Researcher: The binder covers a mostly helical surface of the FlgN protein, along with an adjoining loop. The target's sequence is MKEQLKDVMVKEYRALKELLESLDRQHELYLKNDIFQLEDIVKTIESNNRVIAELEVERRKITGANSMNEIVRAFEDEELENNYRNIKRLLQEIKVQKESNELLFRQGLVFTNRILNIFSPNKNLKTYNSLGRIGK

The binder is a nanobody, numbered sequentially along its chain, and starts as QVQLVESGGGLVQPGGSLRLSCAASRSIFSLYIIGWYRQAPGKERESVASHSRSGTTNYADSVKGRFTISRDNAKNTVYLQMNSLKPEDTAVYYCTTSEGPYGDLSWGQGTQVTVSS

The predicted pose of the binder on its target:
Amino acid sequence: MKEQLKDVMVKEYRALKELLESLDRQHELYLKNDIFQLEDIVKTIESNNRVIAELEVERRKITGANSMNEIVRAFEDEELENNYRNIKRLLQEIKVQKESNELLFRQGLVFTNRILNIFSPNKNLKTYNSLGRIGK
Amino acid sequence: QVQLVESGGGLVQPGGSLRLSCAASRSIFSLYIIGWYRQAPGKERESVASHSRSGTTNYADSVKGRFTISRDNAKNTVYLQMNSLKPEDTAVYYCTTSEGPYGDLSWGQGTQVTVSS
């Protein structure tokens, strides 16, 4: 049981790290306004999330209804405790990067709406591509 | 925190069906994972079914093929369709959710299901 949990945690840590790398890349692509690579990175992030969700199912089968704090306290195992601490840190980094990417996306939408009002009497136009080329 | 309210439990004869419902205080689309646990008298809580935001479903072996978890985003409700019920399915059923990977479970109040002749 303890060894199975450690194995899943290592796999999930790696999957979470890959998600963070994809989110870092997404942030860079937003700053560069690279529309084509933004479409590709969305697919990569969706794949990252699916892998994590599958690993979470496996982890929950091992831990049952117990919280991770209860599990870590019960086993009194230094390696397990360190793995959990590292995962918590990584989850917080992911949360921060997601929030940063969301802010960039919202700022792009606001700027696009302002440009639409200046250049076009028809408000149904798609303007992200125009704004992106201008903002480069 | 997320509030979960279960309904649809009751008394049913062996071979019968019930549909449990779980209403959430926020959009079920935003929940990382939502599912069902049960606790029979004198036993530990066990996972019955789960549905992740990514679309992954999972079932306990004892209910596979008889129970189906589904969601209705328009009604903001998750369902557990329970067919071919057995006395062994008698338990309090809890709707549960987690906010993300490694997150603690949030629990509803539970709804009693009794399968007895």

Modeller: Every structure and outcome here is a computed prediction, with no assay behind it. At the start, the binder's CDR3 loop sets Tyr102 among the target's Met9, Glu12, Arg59, Met68, Tyr84 and Ile87, with a hydrogen bond to Glu12 and a backbone hydrogen bond to Glu56. CDR2 touches target Val57, and the framework meets target Ala65.

Researcher: What do alanine in place of the binder's Ile33 and tyrosine in place of its Asn58 do to affinity?

Modeller: They raise predicted affinity, and both swaps carry forward. Tyr58 keeps asparagine's contact with target Val57 and also reaches Lys61, while binder Ser54 gains target Asn49. Position 33 has no steady contact either way. The broader packing may help, but neither swap is tested alone.

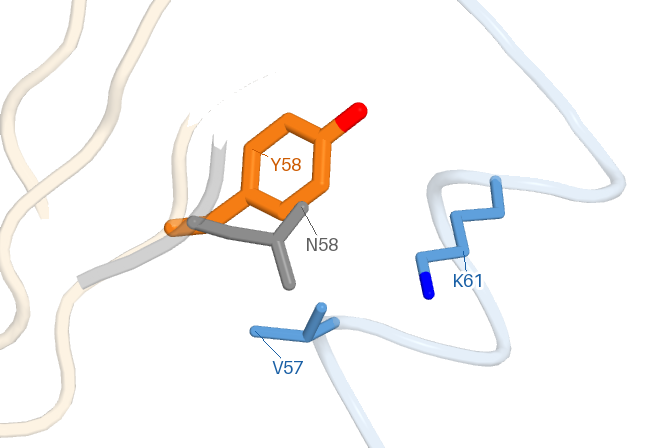
Tyrosine (orange) in place of Asn58 (gray), with target Val57 and Lys61 (blue). Here and below, any dashes link polar atoms that lie close in one sampled model; only those that persist from model to model count as bonds in the text.

Researcher: Against the best design so far, would serine in place of Arg53, tryptophan in place of both Tyr102 and Gly103, and valine in place of Leu105 raise or lower binding?

Modeller: Lower it sharply, the prediction says. No reliable bound arrangement emerges. The swaps alter Tyr102's pocket contacts and two residues that meet target Arg60, which probably outweighs any relief from removing Arg53's positive charge near target Lys98.

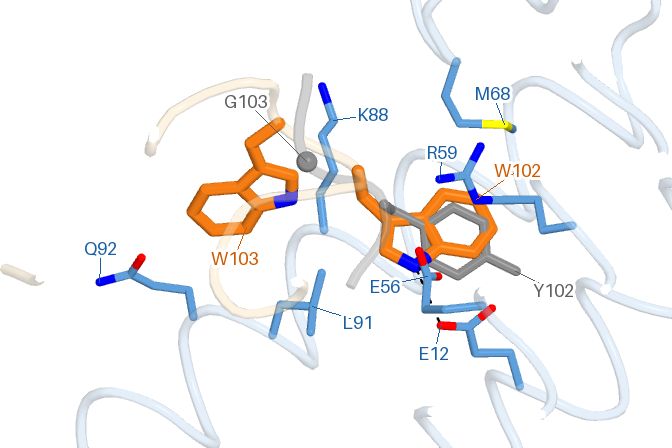
Tryptophan in place of Tyr102 and Gly103, with target Glu12, Glu56, Arg59 and Met68.

Researcher: Do lysine in place of Tyr58 and glutamate in place of Gly103 leave binding unchanged?

Modeller: No, predicted binding goes down. Lys58 keeps target Val57 but loses Lys61, perhaps because like charges repel. Glu103 retains glycine's backbone hydrogen bond to target Arg60, so the contacts don't reveal its share of the loss.

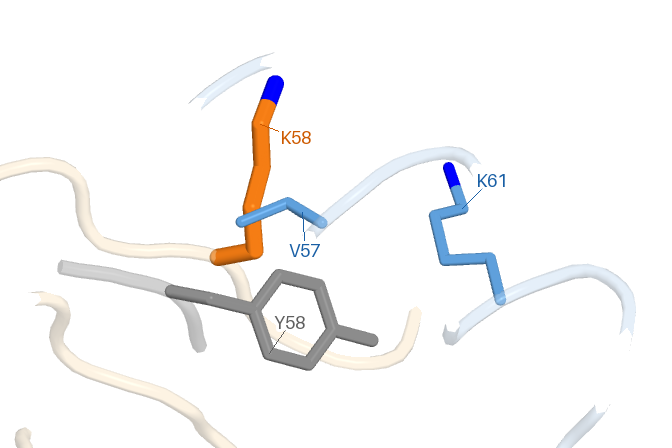
Lysine in place of Tyr58, with target Val57 and Lys61.

Researcher: What follows from arginine in place of Tyr32, phenylalanine in place of Ser54, lysine in place of Tyr58 and glutamine in place of Tyr102?

Modeller: Modelled binding becomes far weaker, and the binder cannot be placed with confidence. Tyr32 only grazes the target beforehand, while Ser54 and Tyr58 make modest contacts. Losing the ring of Tyr102 from its largely hydrophobic pocket is the likeliest cause, though not an isolated one.

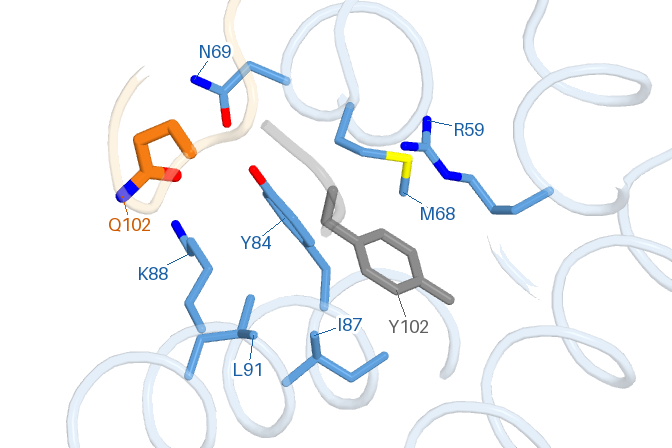
Glutamine in place of Tyr102, overlaid on the earlier pose, with target Arg59, Met68, Tyr84 and Ile87.

Researcher: Do glycine in place of Ser54 and valine in place of Thr56 improve binding?

Modeller: Yes, by prediction, and both are kept. Position 54 trades packing against target Asn49 for a backbone hydrogen bond to Arg50. Where threonine meets only target Ala53, Val56 also lies against Arg50 and Glu54. Glycine's flexibility and valine's extra methyl group plausibly let CDR2 settle against the helix.

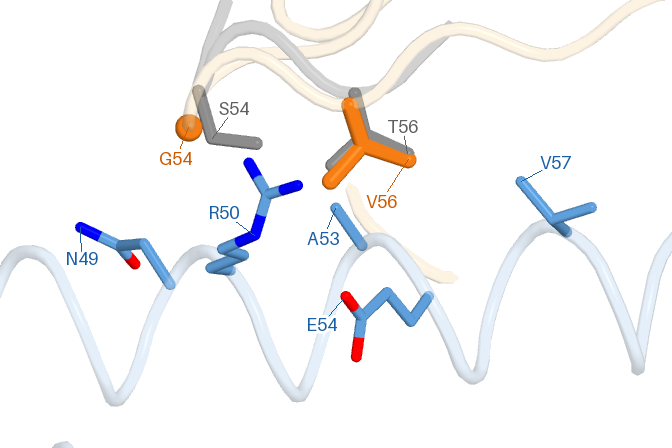
Valine in place of Thr56 and glycine in place of Ser54, with target Asn49, Arg50, Ala53 and Glu54.

Researcher: By your best estimate, do valine in place of Ile34 and asparagine in place of Tyr58 strengthen, weaken or preserve binding?

Modeller: They roughly preserve computed binding, and neither is adopted. Position 34 has no steady contact before or after. Asn58 holds target Val57 but gives up Lys61, while binder Leu105 gains target Ala65. This suggests the Lys61 contact is dispensable.

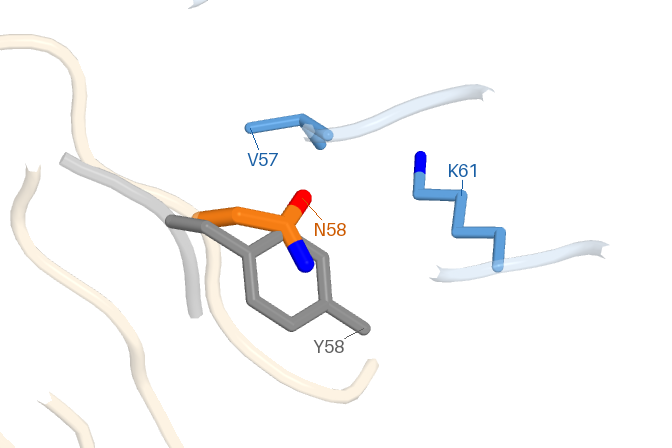
Asparagine in place of Tyr58, with target Val57 and Lys61.

Researcher: What happens to affinity with lysine in place of Arg53, glutamine in place of Gly55, proline in place of Tyr102 and glycine in place of Asp104?

Modeller: It is predicted to fall steeply, with no dependable placement of the binder. Of the replaced residues, only Tyr102 has extensive target contacts. Proline lacks its aromatic ring, hydroxyl and backbone amide hydrogen, so it may both empty the pocket and distort CDR3.

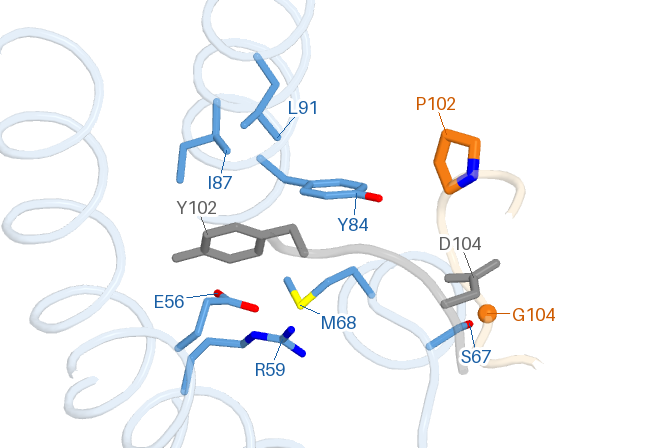
Proline in place of Tyr102 and glycine in place of Asp104, overlaid on the earlier pose, with target Glu56, Ser67 and Met68.

Researcher: Would glutamate in place of Tyr58, isoleucine in place of Pro101, tryptophan in place of Tyr102 and tyrosine in place of Asp104 raise or lower binding?

Modeller: They are expected to lower it greatly. The complex is too uncertain to read new contacts. Pro101 ordinarily rests against target Ile52, Glu56 and Leu91, so replacing this rigid residue together with its pocket-filling neighbour may spoil the loop's fit.

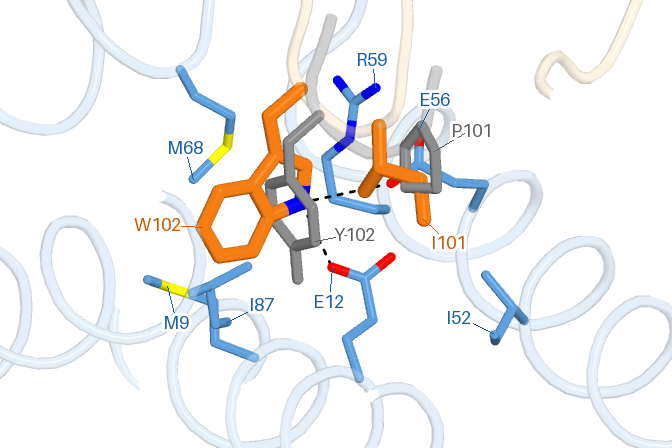
Tryptophan in place of Tyr102 and isoleucine in place of Pro101, with target Met9, Glu12, Ile52 and Glu56.

Researcher: Is binding unchanged with phenylalanine in place of Tyr32 and threonine in place of Tyr102?

Modeller: No, predicted binding drops a long way, leaving no trustworthy pose. Position 32, which only brushes target Ile52, Ala53 and Glu56, merely loses a hydroxyl. Suspicion falls on threonine, probably too short to fill the pocket or reach target Glu12.

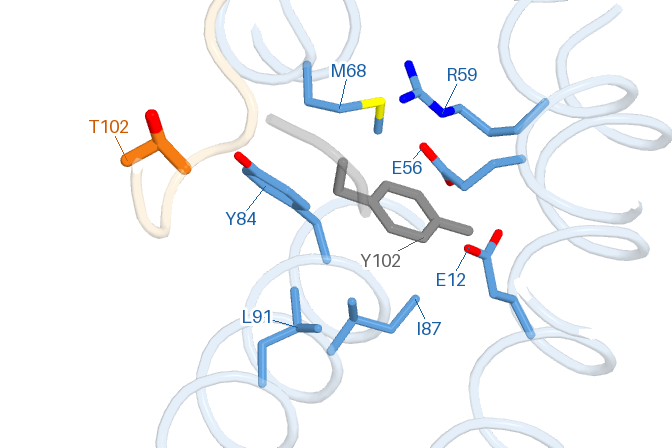
Threonine in place of Tyr102, overlaid on the earlier pose, with target Glu12, Met68, Tyr84 and Ile87.

Researcher: What comes of phenylalanine in place of Leu31, threonine in place of Ser52, asparagine in place of Tyr58 and serine in place of Gly103?

Modeller: Modelled binding becomes stronger, making this the best design so far. Thr52, a methyl group larger, packs against target Ala53, which serine only skims. Gly103 by now just grazes target Arg59, whereas Ser103 restores the backbone hydrogen bond to target Arg60. Binder Asp104 also gains target Ser67.

Those gains apparently outweigh the losses: position 58 releases target Lys61, Val56 releases target Arg50, and Pro101 releases target Ile52 and Glu56. Position 31 has no steady contact either way, and no single swap can take the credit.

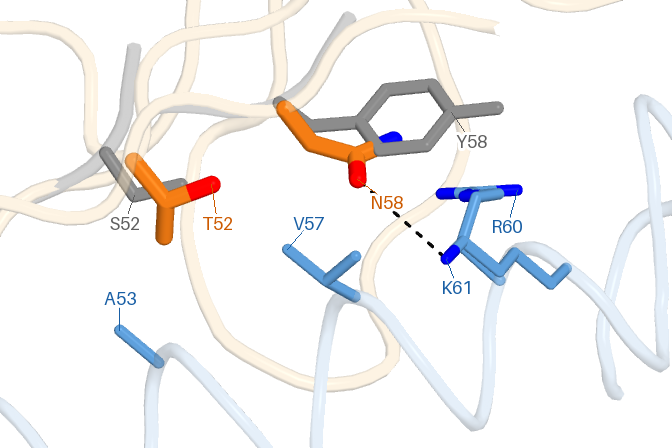
Asparagine in place of Tyr58 and threonine in place of Ser52, with target Ala53, Val57, Arg60 and Lys61.

Researcher: Would you estimate that glutamine in place of Gly54 and tryptophan in place of Leu105 strengthen, weaken or preserve binding?

Modeller: Weaken it greatly, by this prediction. Gln54 packs against target Asn49, Arg50 and Ala53, which glycine now hardly reaches, and Trp105 meets target Arg60 as leucine does. But Ser103 loses its bond to target Arg60, and Asp104 leaves target Ser67. The added bulk may shift CDR3.

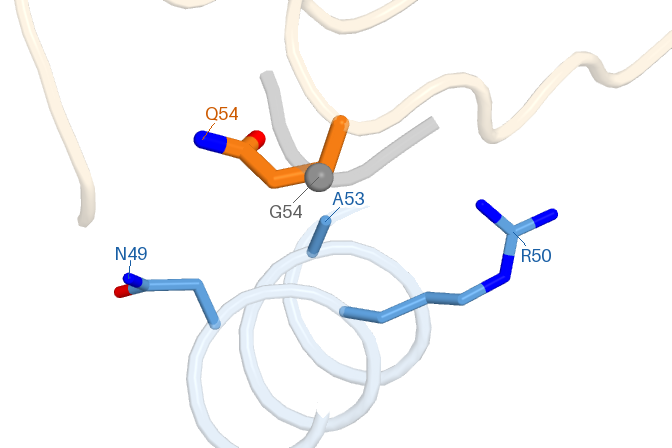
Glutamine in place of Gly54, with target Asn49, Arg50 and Ala53.

Researcher: What do glutamine in place of Phe29, glutamate in place of Gly54, tryptophan in place of Tyr102 and tyrosine in place of Ser103 do to affinity?

Modeller: They reduce computed affinity, and the contacts don't explain why. Trp102 keeps tyrosine's partners and hydrogen bonds and adds target Leu5, so the pocket can apparently hold a larger ring. Tyr103 keeps the backbone bond to target Arg60, Glu54 lies against target Asn49 and Ala53, and position 29 still makes no steady contact.

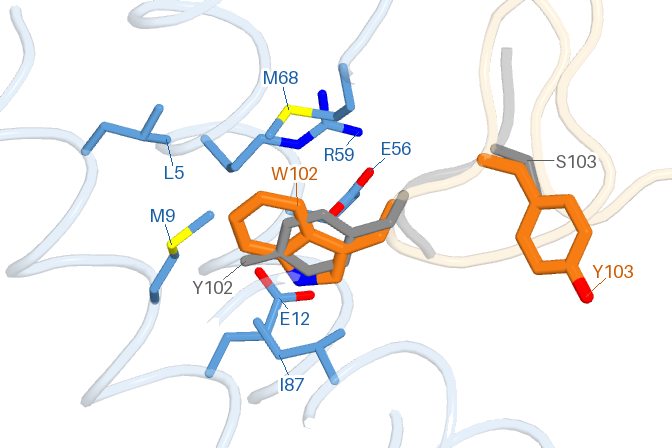
Tryptophan in place of Tyr102 and tyrosine in place of Ser103, with target Leu5, Met9, Glu12 and Arg59.

Researcher: Should lysine in place of Val56 and glycine in place of Asn58 raise or lower binding?

Modeller: Lower it by a wide margin, as modelled. Lys56 keeps target Glu54 but loses Ala53, and Gly58 has no side chain to cover target Val57. Binder Asp104 also loses target Ser67. A possible charge attraction seems poor compensation for uncovering the helix's hydrophobic patch.

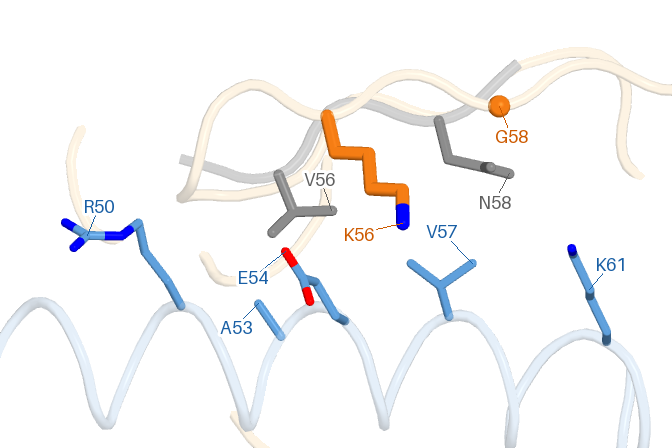
Lysine in place of Val56 and glycine in place of Asn58, with target Ala53, Glu54 and Val57.

Researcher: Do histidine in place of Val56 and asparagine in place of Tyr102 leave binding as it is?

Modeller: No, predicted binding falls heavily, and no convincing complex forms. Valine's fit against target Ala53 and Glu54 may suffer, and a small, polar asparagine is unlikely to replace a ring among target Met9, Met68 and Ile87.

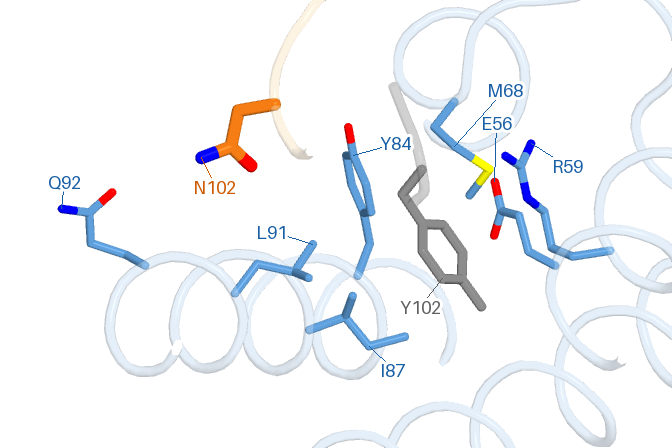
Asparagine in place of Tyr102, overlaid on the earlier pose, with target Arg59, Met68, Tyr84 and Ile87.

Researcher: What is the effect of aspartate in place of Tyr32, tyrosine in place of both Arg53 and Ser103, and isoleucine in place of Val56?

Modeller: Computed binding becomes much weaker. Tyr53 and Ile56 cover more of the target helix, and binder Asp104 gains hydrogen bonds. However, Tyr103 abandons target Arg60 for Lys88 and Gln92, Thr52 loses target Ala53, Tyr102 loses target Tyr84, and position 32 loses its light contacts. The new interactions may come at the cost of better ones.

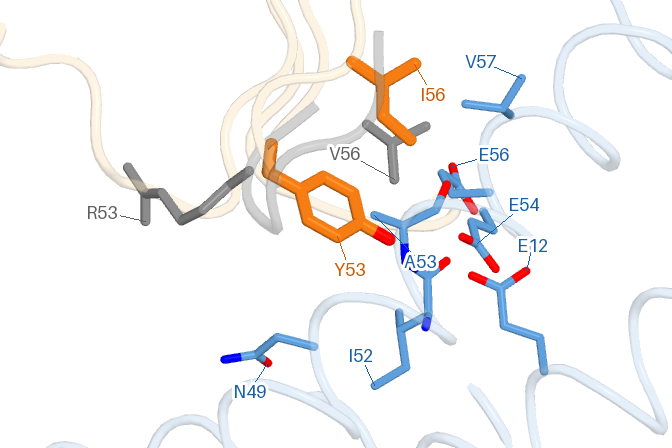
Tyrosine in place of Arg53 and isoleucine in place of Val56, with target Ile52, Ala53, Glu56 and Val57.

Researcher: Do glutamine in place of Phe29 and histidine in place of Pro101 improve binding?

Modeller: No, they make predicted binding worse. His101 keeps target Leu91 and adds Ile52, and position 29 has no steady contact either way, so contacts don't account for it. Proline's rigidity or phenylalanine's packing within the binder may help shape the loops.

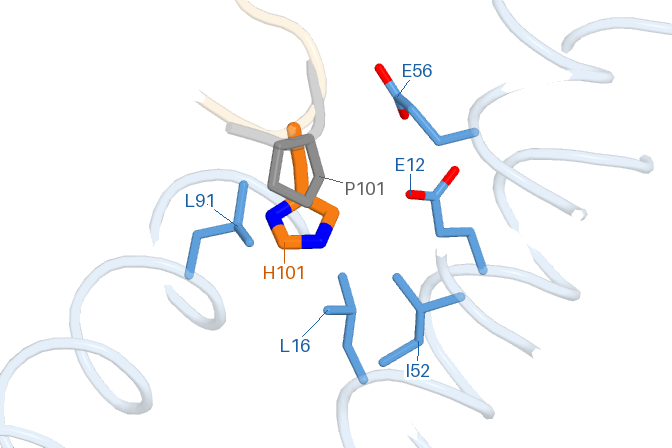
Histidine in place of Pro101, with target Ile52, Glu56 and Leu91.

Researcher: Which design is best overall?

Modeller: The one carrying Phe31, Ala33, Thr52, Gly54, Val56 and Ser103, with position 58 back to asparagine. It is predicted to bind far better than the start, with a confidently modelled interface. Its sequence is QVQLVESGGGLVQPGGSLRLSCAASRSIFSFYAIGWYRQAPGKERESVASHTRGGVTNYADSVKGRFTISRDNAKNTVYLQMNSLKPEDTAVYYCTTSEGPYSDLSWGQGTQVTVSS

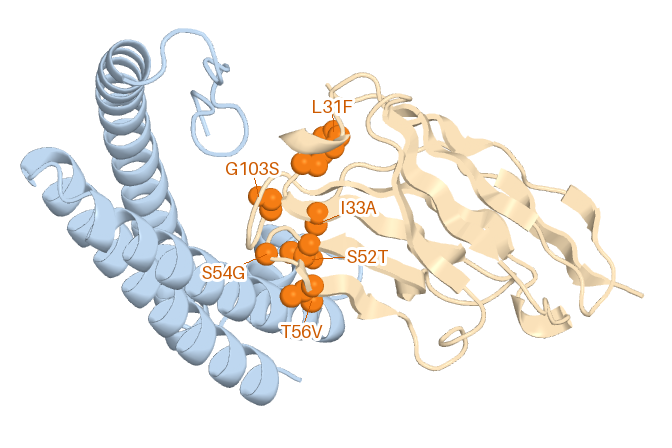
The final complex, with the target pale blue, the binder pale orange and side chains that differ from the start as orange spheres.

Researcher: What does this target want from a binder?

Modeller: The predictions favor tyrosine at binder position 102, filling the pocket and bonding to target Glu12. Every design replacing it fares worse, though always alongside other swaps. Around it they favor Pro101 against target Leu91, a small residue at 103 whose backbone bonds to target Arg60, Asp104 against target Ser67, and Leu105 against target Arg60. Framework Tyr37 and Trp107 cover target Ala65.

In CDR2 they favor compact side chains, with Thr52, Val56 and Asn58 over the target's Ala53 and Val57 patch, and glycine at 54. They disfavor designs that remove the ring at 102, put lysine at 56 or 58, strip the side chain from 58, or add bulk at 54, 101, 103 or 105, even when that bulk brings new contacts.